User: The target is the ribonuclease P protein component from the Parcubacteria group.

Target sequence: MFKKNNRITTAEFKQLGRPLRVFHTVFFSVRVHKIVGEGKKFAVVVSKKVVPTAVGRNLIKRRLYALLQEYIVSVPPSTAMVVFVKKEAAKASFQELKDSFSIMYGGR

Starting minibinder: MTLLKLIEELKKYTKVPAEDIKAYEKKGNLYIVAAIVYDPNYKDYYVIIVIYKNKIVAFEEYFPETLEEAREYLKELQ

Folding the sequences together gives this model.
Amino acid sequence: MFKKNNRITTAEFKQLGRPLRVFHTVFFSVRVHKIVGEGKKFAVVVSKKVVPTAVGRNLIKRRLYALLQEYIVSVPPSTAMVVFVKKEAAKASFQELKDSFSIMYGGR
Amino acid sequence: MTLLKLIEELKKYTKVPAEDIKAYEKKGNLYIVAAIVYDPNYKDYYVIIVIYKNKIVAFEEYFPETLEEAREYLKELQ
């Protein structure tokens, strides 16, 4: 699980401008932003419209934060990444999420 | 699906010059096709990158500051 220093605050989130990159899969999108400072900041966004139960939203967040942690060494400094979860992720296995997420770092 | 068929589908949808399109095959039967696209609403160029494995499995948008940066990015995708 990420420490607080690697989480995007509400204030930081509102100050994010145009992303450098957006990566899309059937399960989620990832917006990548350059930020001030040397840190690496992350958020996972799951709306009630997409996943209606709190238990379901928390499970998806845990899985995606685990994947972000797995690849954190590959993330450049001064970077914020915001993951927006799509409804298809609610029925995906962890391996399906991992396979899709790995394309971002392994397939280019 | 072949790399050539991927390129022809992208040309149909993106309407970009062929010289601003690159295509590569990667390990694991992944096909990568990248193109520079002009968006007249934002008056910007950006790069779209499509990753295929029997179907589109992912795509990326890269937002450079200039057309030259877009072309350098596309060139380095080899």

Model: All structures and binding effects here are computed by a model, not measured.

User: The first step changes the binder's phenylalanine 59 to asparagine and glutamate 61 to proline. What happens?

Model: The variant is predicted to bind much more weakly than the parent sequence, meaning the best design so far, and gets no reliable placement. In the parent's fourth strand, Phe59 and Glu61 form backbone hydrogen bonds with target His24 and Val22. Proline lacks an amide hydrogen, so it may break that pairing, though Asn59 could contribute.

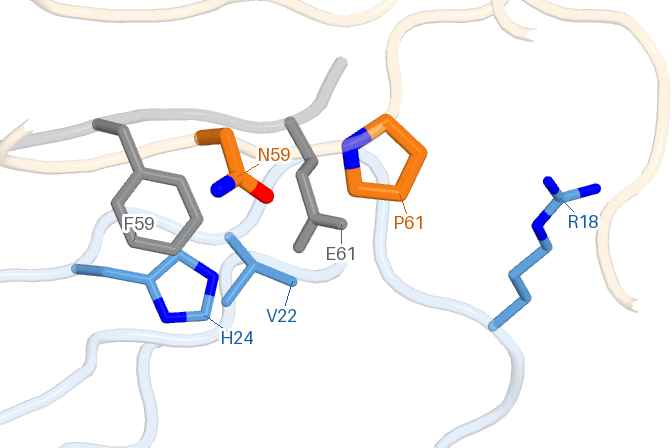
Phenylalanine 59 to asparagine and glutamate 61 to proline, overlaid on the parent's pose near target Arg18, Val22 and His24, with old side chains gray, new ones orange and target residues blue. The close-ups each come from a single predicted structure, whose polar contacts are dashed; some don't hold up in repeat predictions, and the text doesn't count them.

User: What about glutamate 61 to threonine with tyrosine 73 to glutamine?

Model: Predicted binding is weaker. Thr61 keeps the backbone bond to target Val22 but lacks glutamate's hydrogen bond to His24. In the binder's second helix, Gln73 drops tyrosine's hydrogen bond to target Arg108, and binder Lys26 loses that arginine too. Either shorter side chain could be responsible.

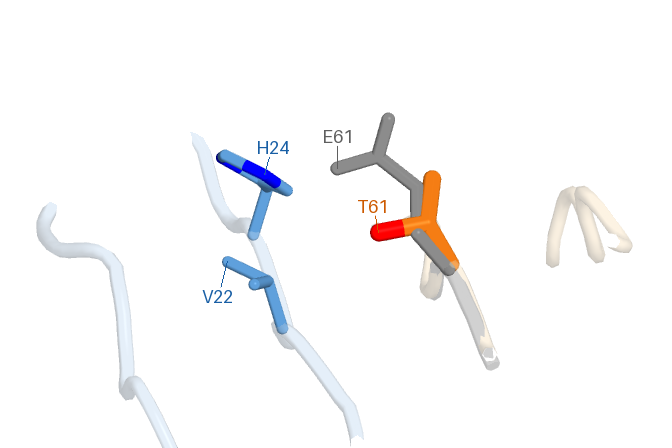
Glutamate 61 to threonine, with target Val22 and His24.

User: And leucine 30 to isoleucine with phenylalanine 59 to leucine?

Model: This design is predicted to bind more tightly and becomes the parent sequence. Leu59 preserves the backbone bond and packing with target His24, so an aromatic ring seems unnecessary there. Ile30, in the second strand, only grazes target Gly107, while binder Tyr42 gains contact with target Arg18. These shifts do not clearly explain the gain.

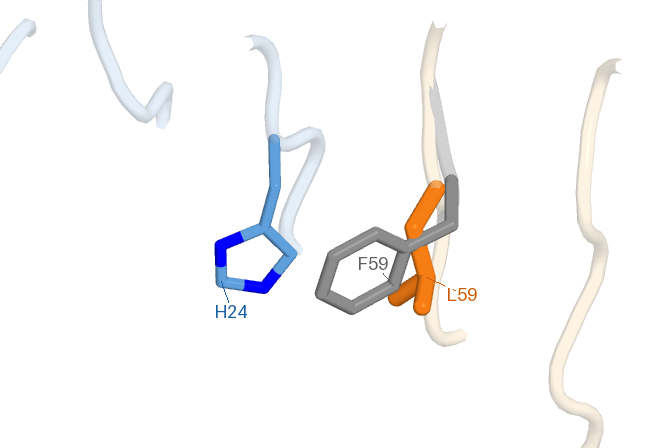
Phenylalanine 59 to leucine, with target His24.

User: How do aspartate 39 to glycine and glutamate 61 to arginine fare?

Model: They are predicted to weaken binding. Gly39 removes a salt bridge from the second strand to target Arg18, and binder Tyr42 and Asp44 also lose that arginine. Arg61 keeps the backbone bond to target Val22 but not the hydrogen bond to His24. Removing acids probably suits this basic surface poorly.

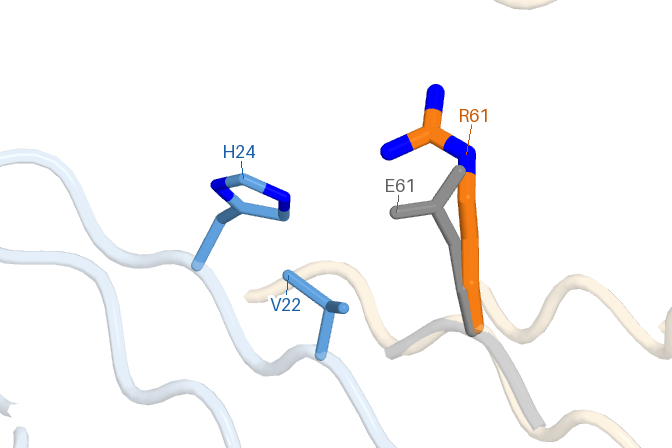
Glutamate 61 to arginine, with target Val22 and His24.

User: Suppose we change isoleucine 56 to arginine and glutamate 60 to aspartate.

Model: Predicted binding is about the same, and the parent sequence stays. In a loop that made no lasting contact, Arg56 reaches target Phe27 and forms a salt bridge with Glu96. Asp60, in the fourth strand, retains the bridges to target Arg21 and Arg108. Losses elsewhere, including binder Val57 against target Ile103, may offset the gains.

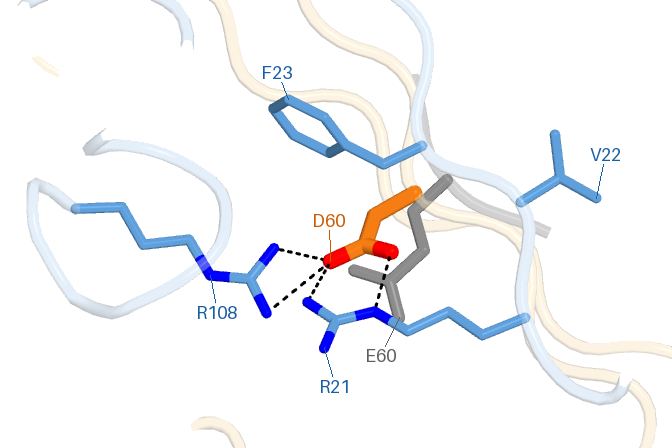
Glutamate 60 to aspartate, with target Arg21, Val22, Phe23 and Arg108.

User: What comes of isoleucine 30 to methionine, leucine 59 to lysine and tyrosine 62 to phenylalanine?

Model: The result is predicted to bind more tightly, and all three substitutions carry forward. Long, flexible Met30 rests against target Arg108, where isoleucine only brushed Gly107. In the fourth strand, Lys59 keeps the backbone bond and packing with target His24, and Phe62 still lies against target Leu20. Methionine's reach is a plausible cause, but this step does not isolate it.

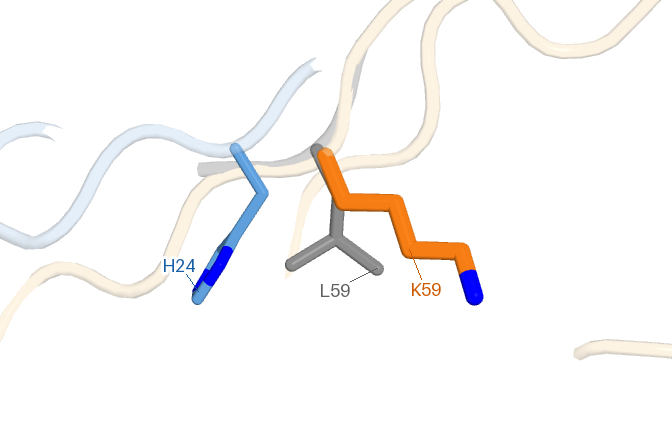
Leucine 59 to lysine, with target His24.

User: What about isoleucine 7 to leucine, isoleucine 56 to arginine and lysine 75 to alanine?

Model: Much weaker binding is predicted, with no dependable arrangement of the complex. These positions, in the first helix, a loop and the second helix, have no persistent target contacts in the parent sequence. Its contacts therefore leave the result unexplained.

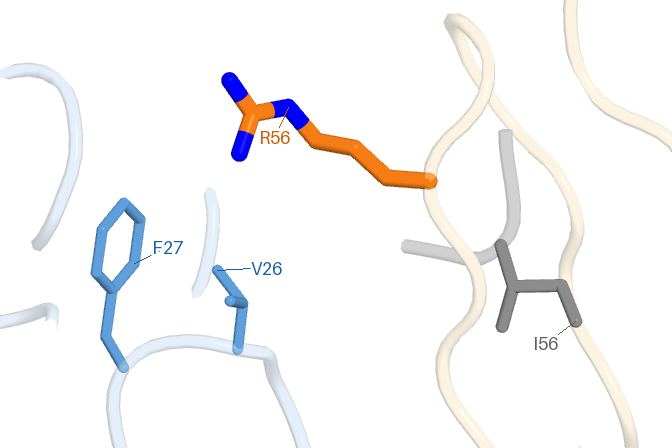
Isoleucine 56 to arginine, overlaid on the parent's pose near target Val26 and Phe27.

User: And lysine 59 to arginine, glutamate 60 to arginine and leucine 77 to phenylalanine?

Model: This variant is predicted to bind far more weakly, and its position is uncertain. The parent's Glu60 forms salt bridges with target Arg21 and Arg108, so an arginine there would probably be repelled. Added bulk at 59, beside target His24, or at second-helix position 77, near target Arg108, may also matter.

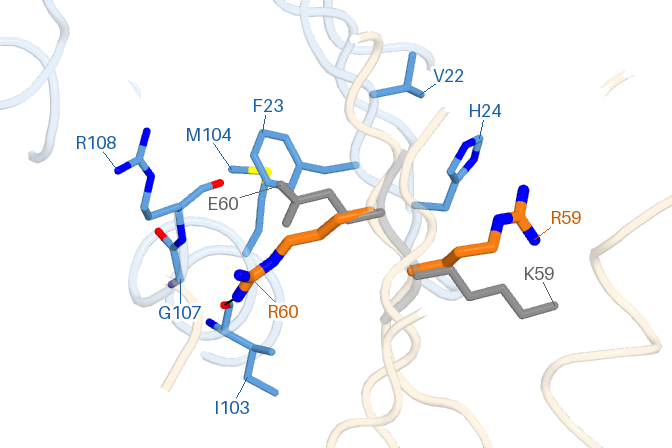
Lysine 59 to arginine and glutamate 60 to arginine, with target residues including Phe23, His24 and Arg108.

User: How about valine 57 to tyrosine, alanine 58 to serine and phenylalanine 62 to valine?

Model: Together they are predicted to bind more weakly. All lie in the fourth strand. Tyr57 gives up valine's contact with target Ile103 and just skims Thr25. Ser58 still meets target Phe23, but the smaller Val62 hardly reaches target Leu20. Reduced hydrophobic packing likely outweighs the new contacts from binder Lys26 and Ile51 to target Arg108.

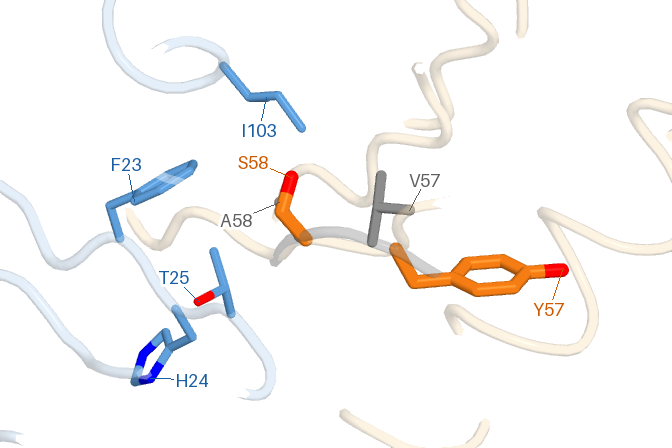
Valine 57 to tyrosine and alanine 58 to serine, with target Phe23, His24, Thr25 and Ile103.

User: What does lysine 22 to isoleucine do alongside glutamate 60 to aspartate?

Model: Predicted binding becomes much weaker. Binder position 22, in the first strand, stays clear of the target either way. Asp60 keeps the salt bridge to target Arg21 and touches Phe23 but loses Arg108, while binder Phe62 shifts from target Leu20 to Arg21. The shorter acid may struggle to span both arginines in this parent.

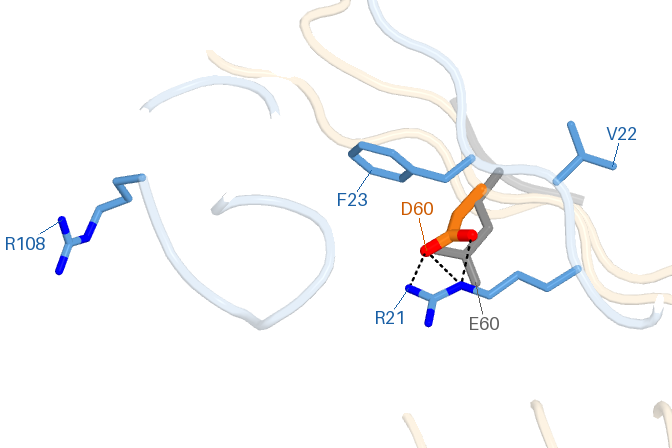
Glutamate 60 to aspartate, with target Arg21, Val22, Phe23 and Arg108.

User: What if isoleucine 56 to arginine and glutamate 60 to aspartate are applied to the current parent sequence?

Model: Here the pair is predicted to bind much more weakly. Arg56 again reaches target Phe27 and Glu96, but Asp60 bridges only to Arg21. Binder Met30 also loses target Arg108, and binder Phe62 leaves target Leu20. The pair was neutral earlier, when Asp60 held both arginines, so its effect appears to depend on the residues at 30, 59 and 62.

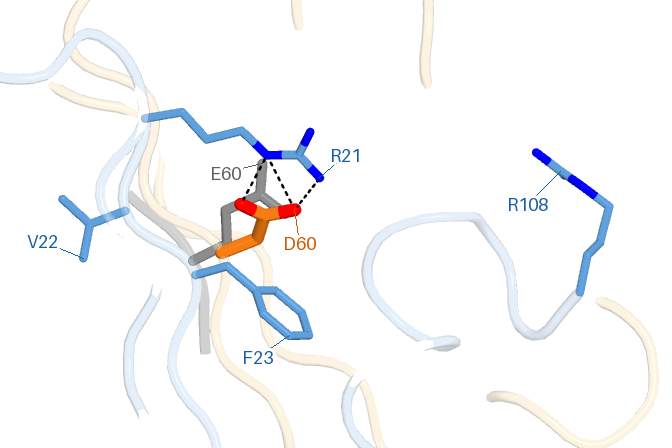
Glutamate 60 to aspartate, with target Arg21, Val22, Phe23 and Arg108.

User: And glutamate 61 to arginine with phenylalanine 63 to valine?

Model: Binding is predicted to be far weaker, and the binder moves. In the parent's fourth strand, Phe63 covers target Pro19 and Leu20, and the backbones of 61 and 63 pair with target Val22 and Leu20. Now Arg61 meets target Met1 and Val63 meets target Arg7. Arg61 kept its pairing in an earlier step, so losing the ring may help dislodge the strand.

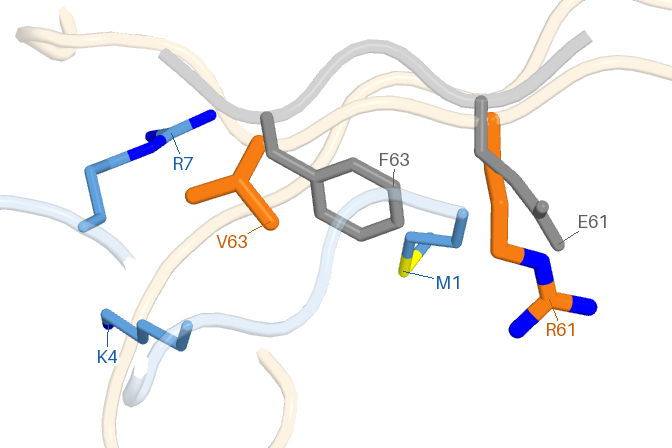
Glutamate 61 to arginine and phenylalanine 63 to valine, with the old binder overlaid on the new pose near target Met1, Lys4 and Arg7.

User: What follows from isoleucine 51 to glutamate, valine 57 to methionine and alanine 58 to threonine?

Model: The design is predicted to bind much more weakly, with no trustworthy docking. The parent's Ile51, in the third strand, joins Val57 against target Ile103, while Ala58 sits against target Phe23. A charge and larger side chains probably fit this hydrophobic patch poorly, though their effects cannot be separated.

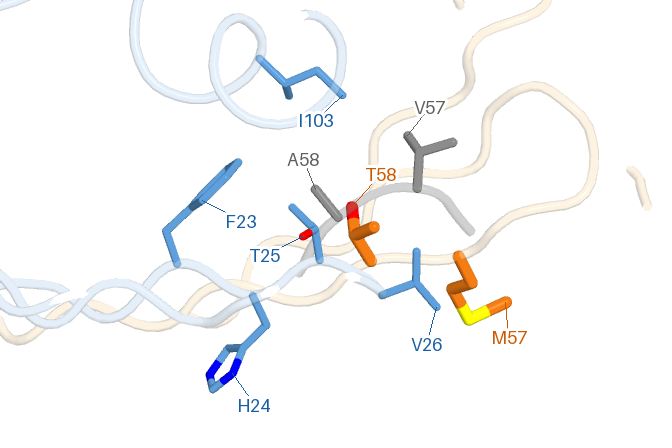
Valine 57 to methionine and alanine 58 to threonine, overlaid on the parent's pose near target residues including Phe23 and Ile103.

User: What about alanine 58 to histidine and glutamate 61 to glycine?

Model: Far weaker binding is predicted, and no convincing complex emerges. Histidine may crowd target Phe23 where alanine fits. Glycine removes the side chain that bonds to target His24, and its flexibility could loosen the strand's pairing with target Val22.

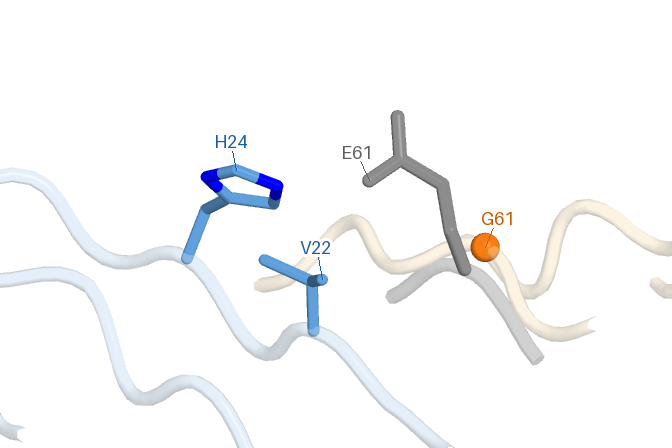
Glutamate 61 to glycine, overlaid on the parent's pose near target Val22 and His24.

User: How do isoleucine 32 to glutamate and lysine 59 to asparagine compare with the parent sequence?

Model: They are predicted to bind much more weakly. In the second strand, Glu32 turns a glancing contact with target Arg108 into a salt bridge, but binder Met30 loses that arginine. Asn59 retains its contacts with target His24. The contacts hardly explain so large a drop, though asparagine's low preference for strands might contribute.

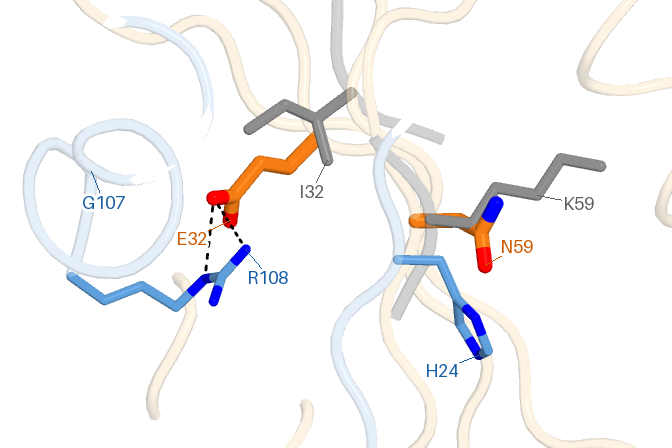
Isoleucine 32 to glutamate and lysine 59 to asparagine, with target His24, Gly107 and Arg108.

User: And alanine 58 to threonine, lysine 59 to tyrosine and glutamate 60 to arginine?

Model: This combination is predicted to bind far more weakly and cannot be placed with confidence. Arg60 again puts positive charge where glutamate paired with target Arg21 and Arg108. Thr58 may crowd target Phe23, and the effect of Tyr59 beside target His24 is unresolved.

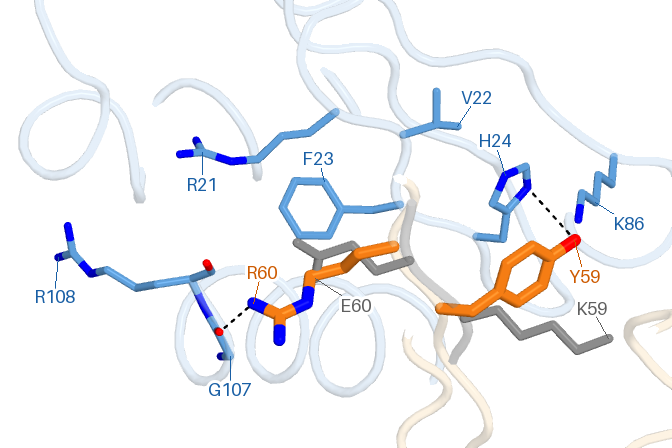
Lysine 59 to tyrosine and glutamate 60 to arginine, with target residues including Arg21, His24 and Arg108.

User: What about glutamate 60 to isoleucine, phenylalanine 63 to tyrosine and leucine 77 to lysine?

Model: Predicted binding weakens greatly. Ile60 touches target Phe23 but cannot form salt bridges. Tyr63 keeps the backbone bond to target Leu20, and Lys77 adds hydrogen bonds to target Gly107 and Arg108. However, binder Met30 loses target Arg108, and binder Ile51 loses target Ile103. The missing acid is a likely contributor.

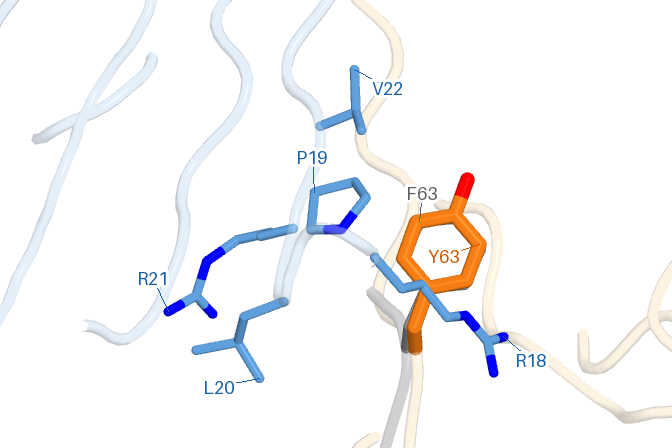
Phenylalanine 63 to tyrosine, with target Arg18 through Val22.

User: Which design is best overall?

Model: The one from the sixth step, which differs from the start by Met30, Lys59 and Phe62. It is predicted to bind much more tightly than the start, with a confidently modelled interface.

Final sequence: MTLLKLIEELKKYTKVPAEDIKAYEKKGNMYIVAAIVYDPNYKDYYVIIVIYKNKIVAKEEFFPETLEEAREYLKELQ

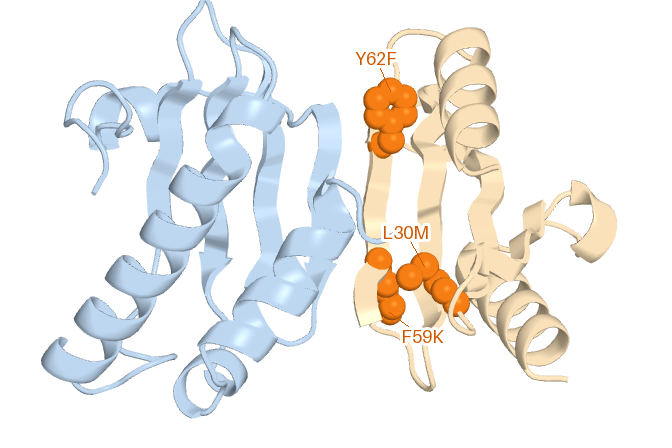
The final complex, with the target pale blue, the binder pale orange and side chains that differ from the start as orange spheres.

User: What does this target want from a binder?

Model: The predictions favor a strand whose backbone at 59, 61 and 63 pairs with target His24, Val22 and Leu20. They favor glutamate at binder position 60, between target Arg21 and Arg108, and at 61, bonding to target His24. Position 59 accommodates phenylalanine, leucine or lysine.

Around that strand, the preferred binder has hydrophobic Ile51 and Val57 against target Ile103, small Ala58 against Phe23, and aromatic rings at 62 and 63 over Leu20 and Pro19. Binder Met30 lies against target Arg108, and binder Tyr73 bonds to target Arg21.

The predictions disfavor arginine or loss of the acid at 60 and 61, proline or glycine in the pairing strand, bulk at 58 and charge at 51. Every step combines substitutions, so these preferences are inferences, and an added salt bridge does not guarantee tighter predicted binding.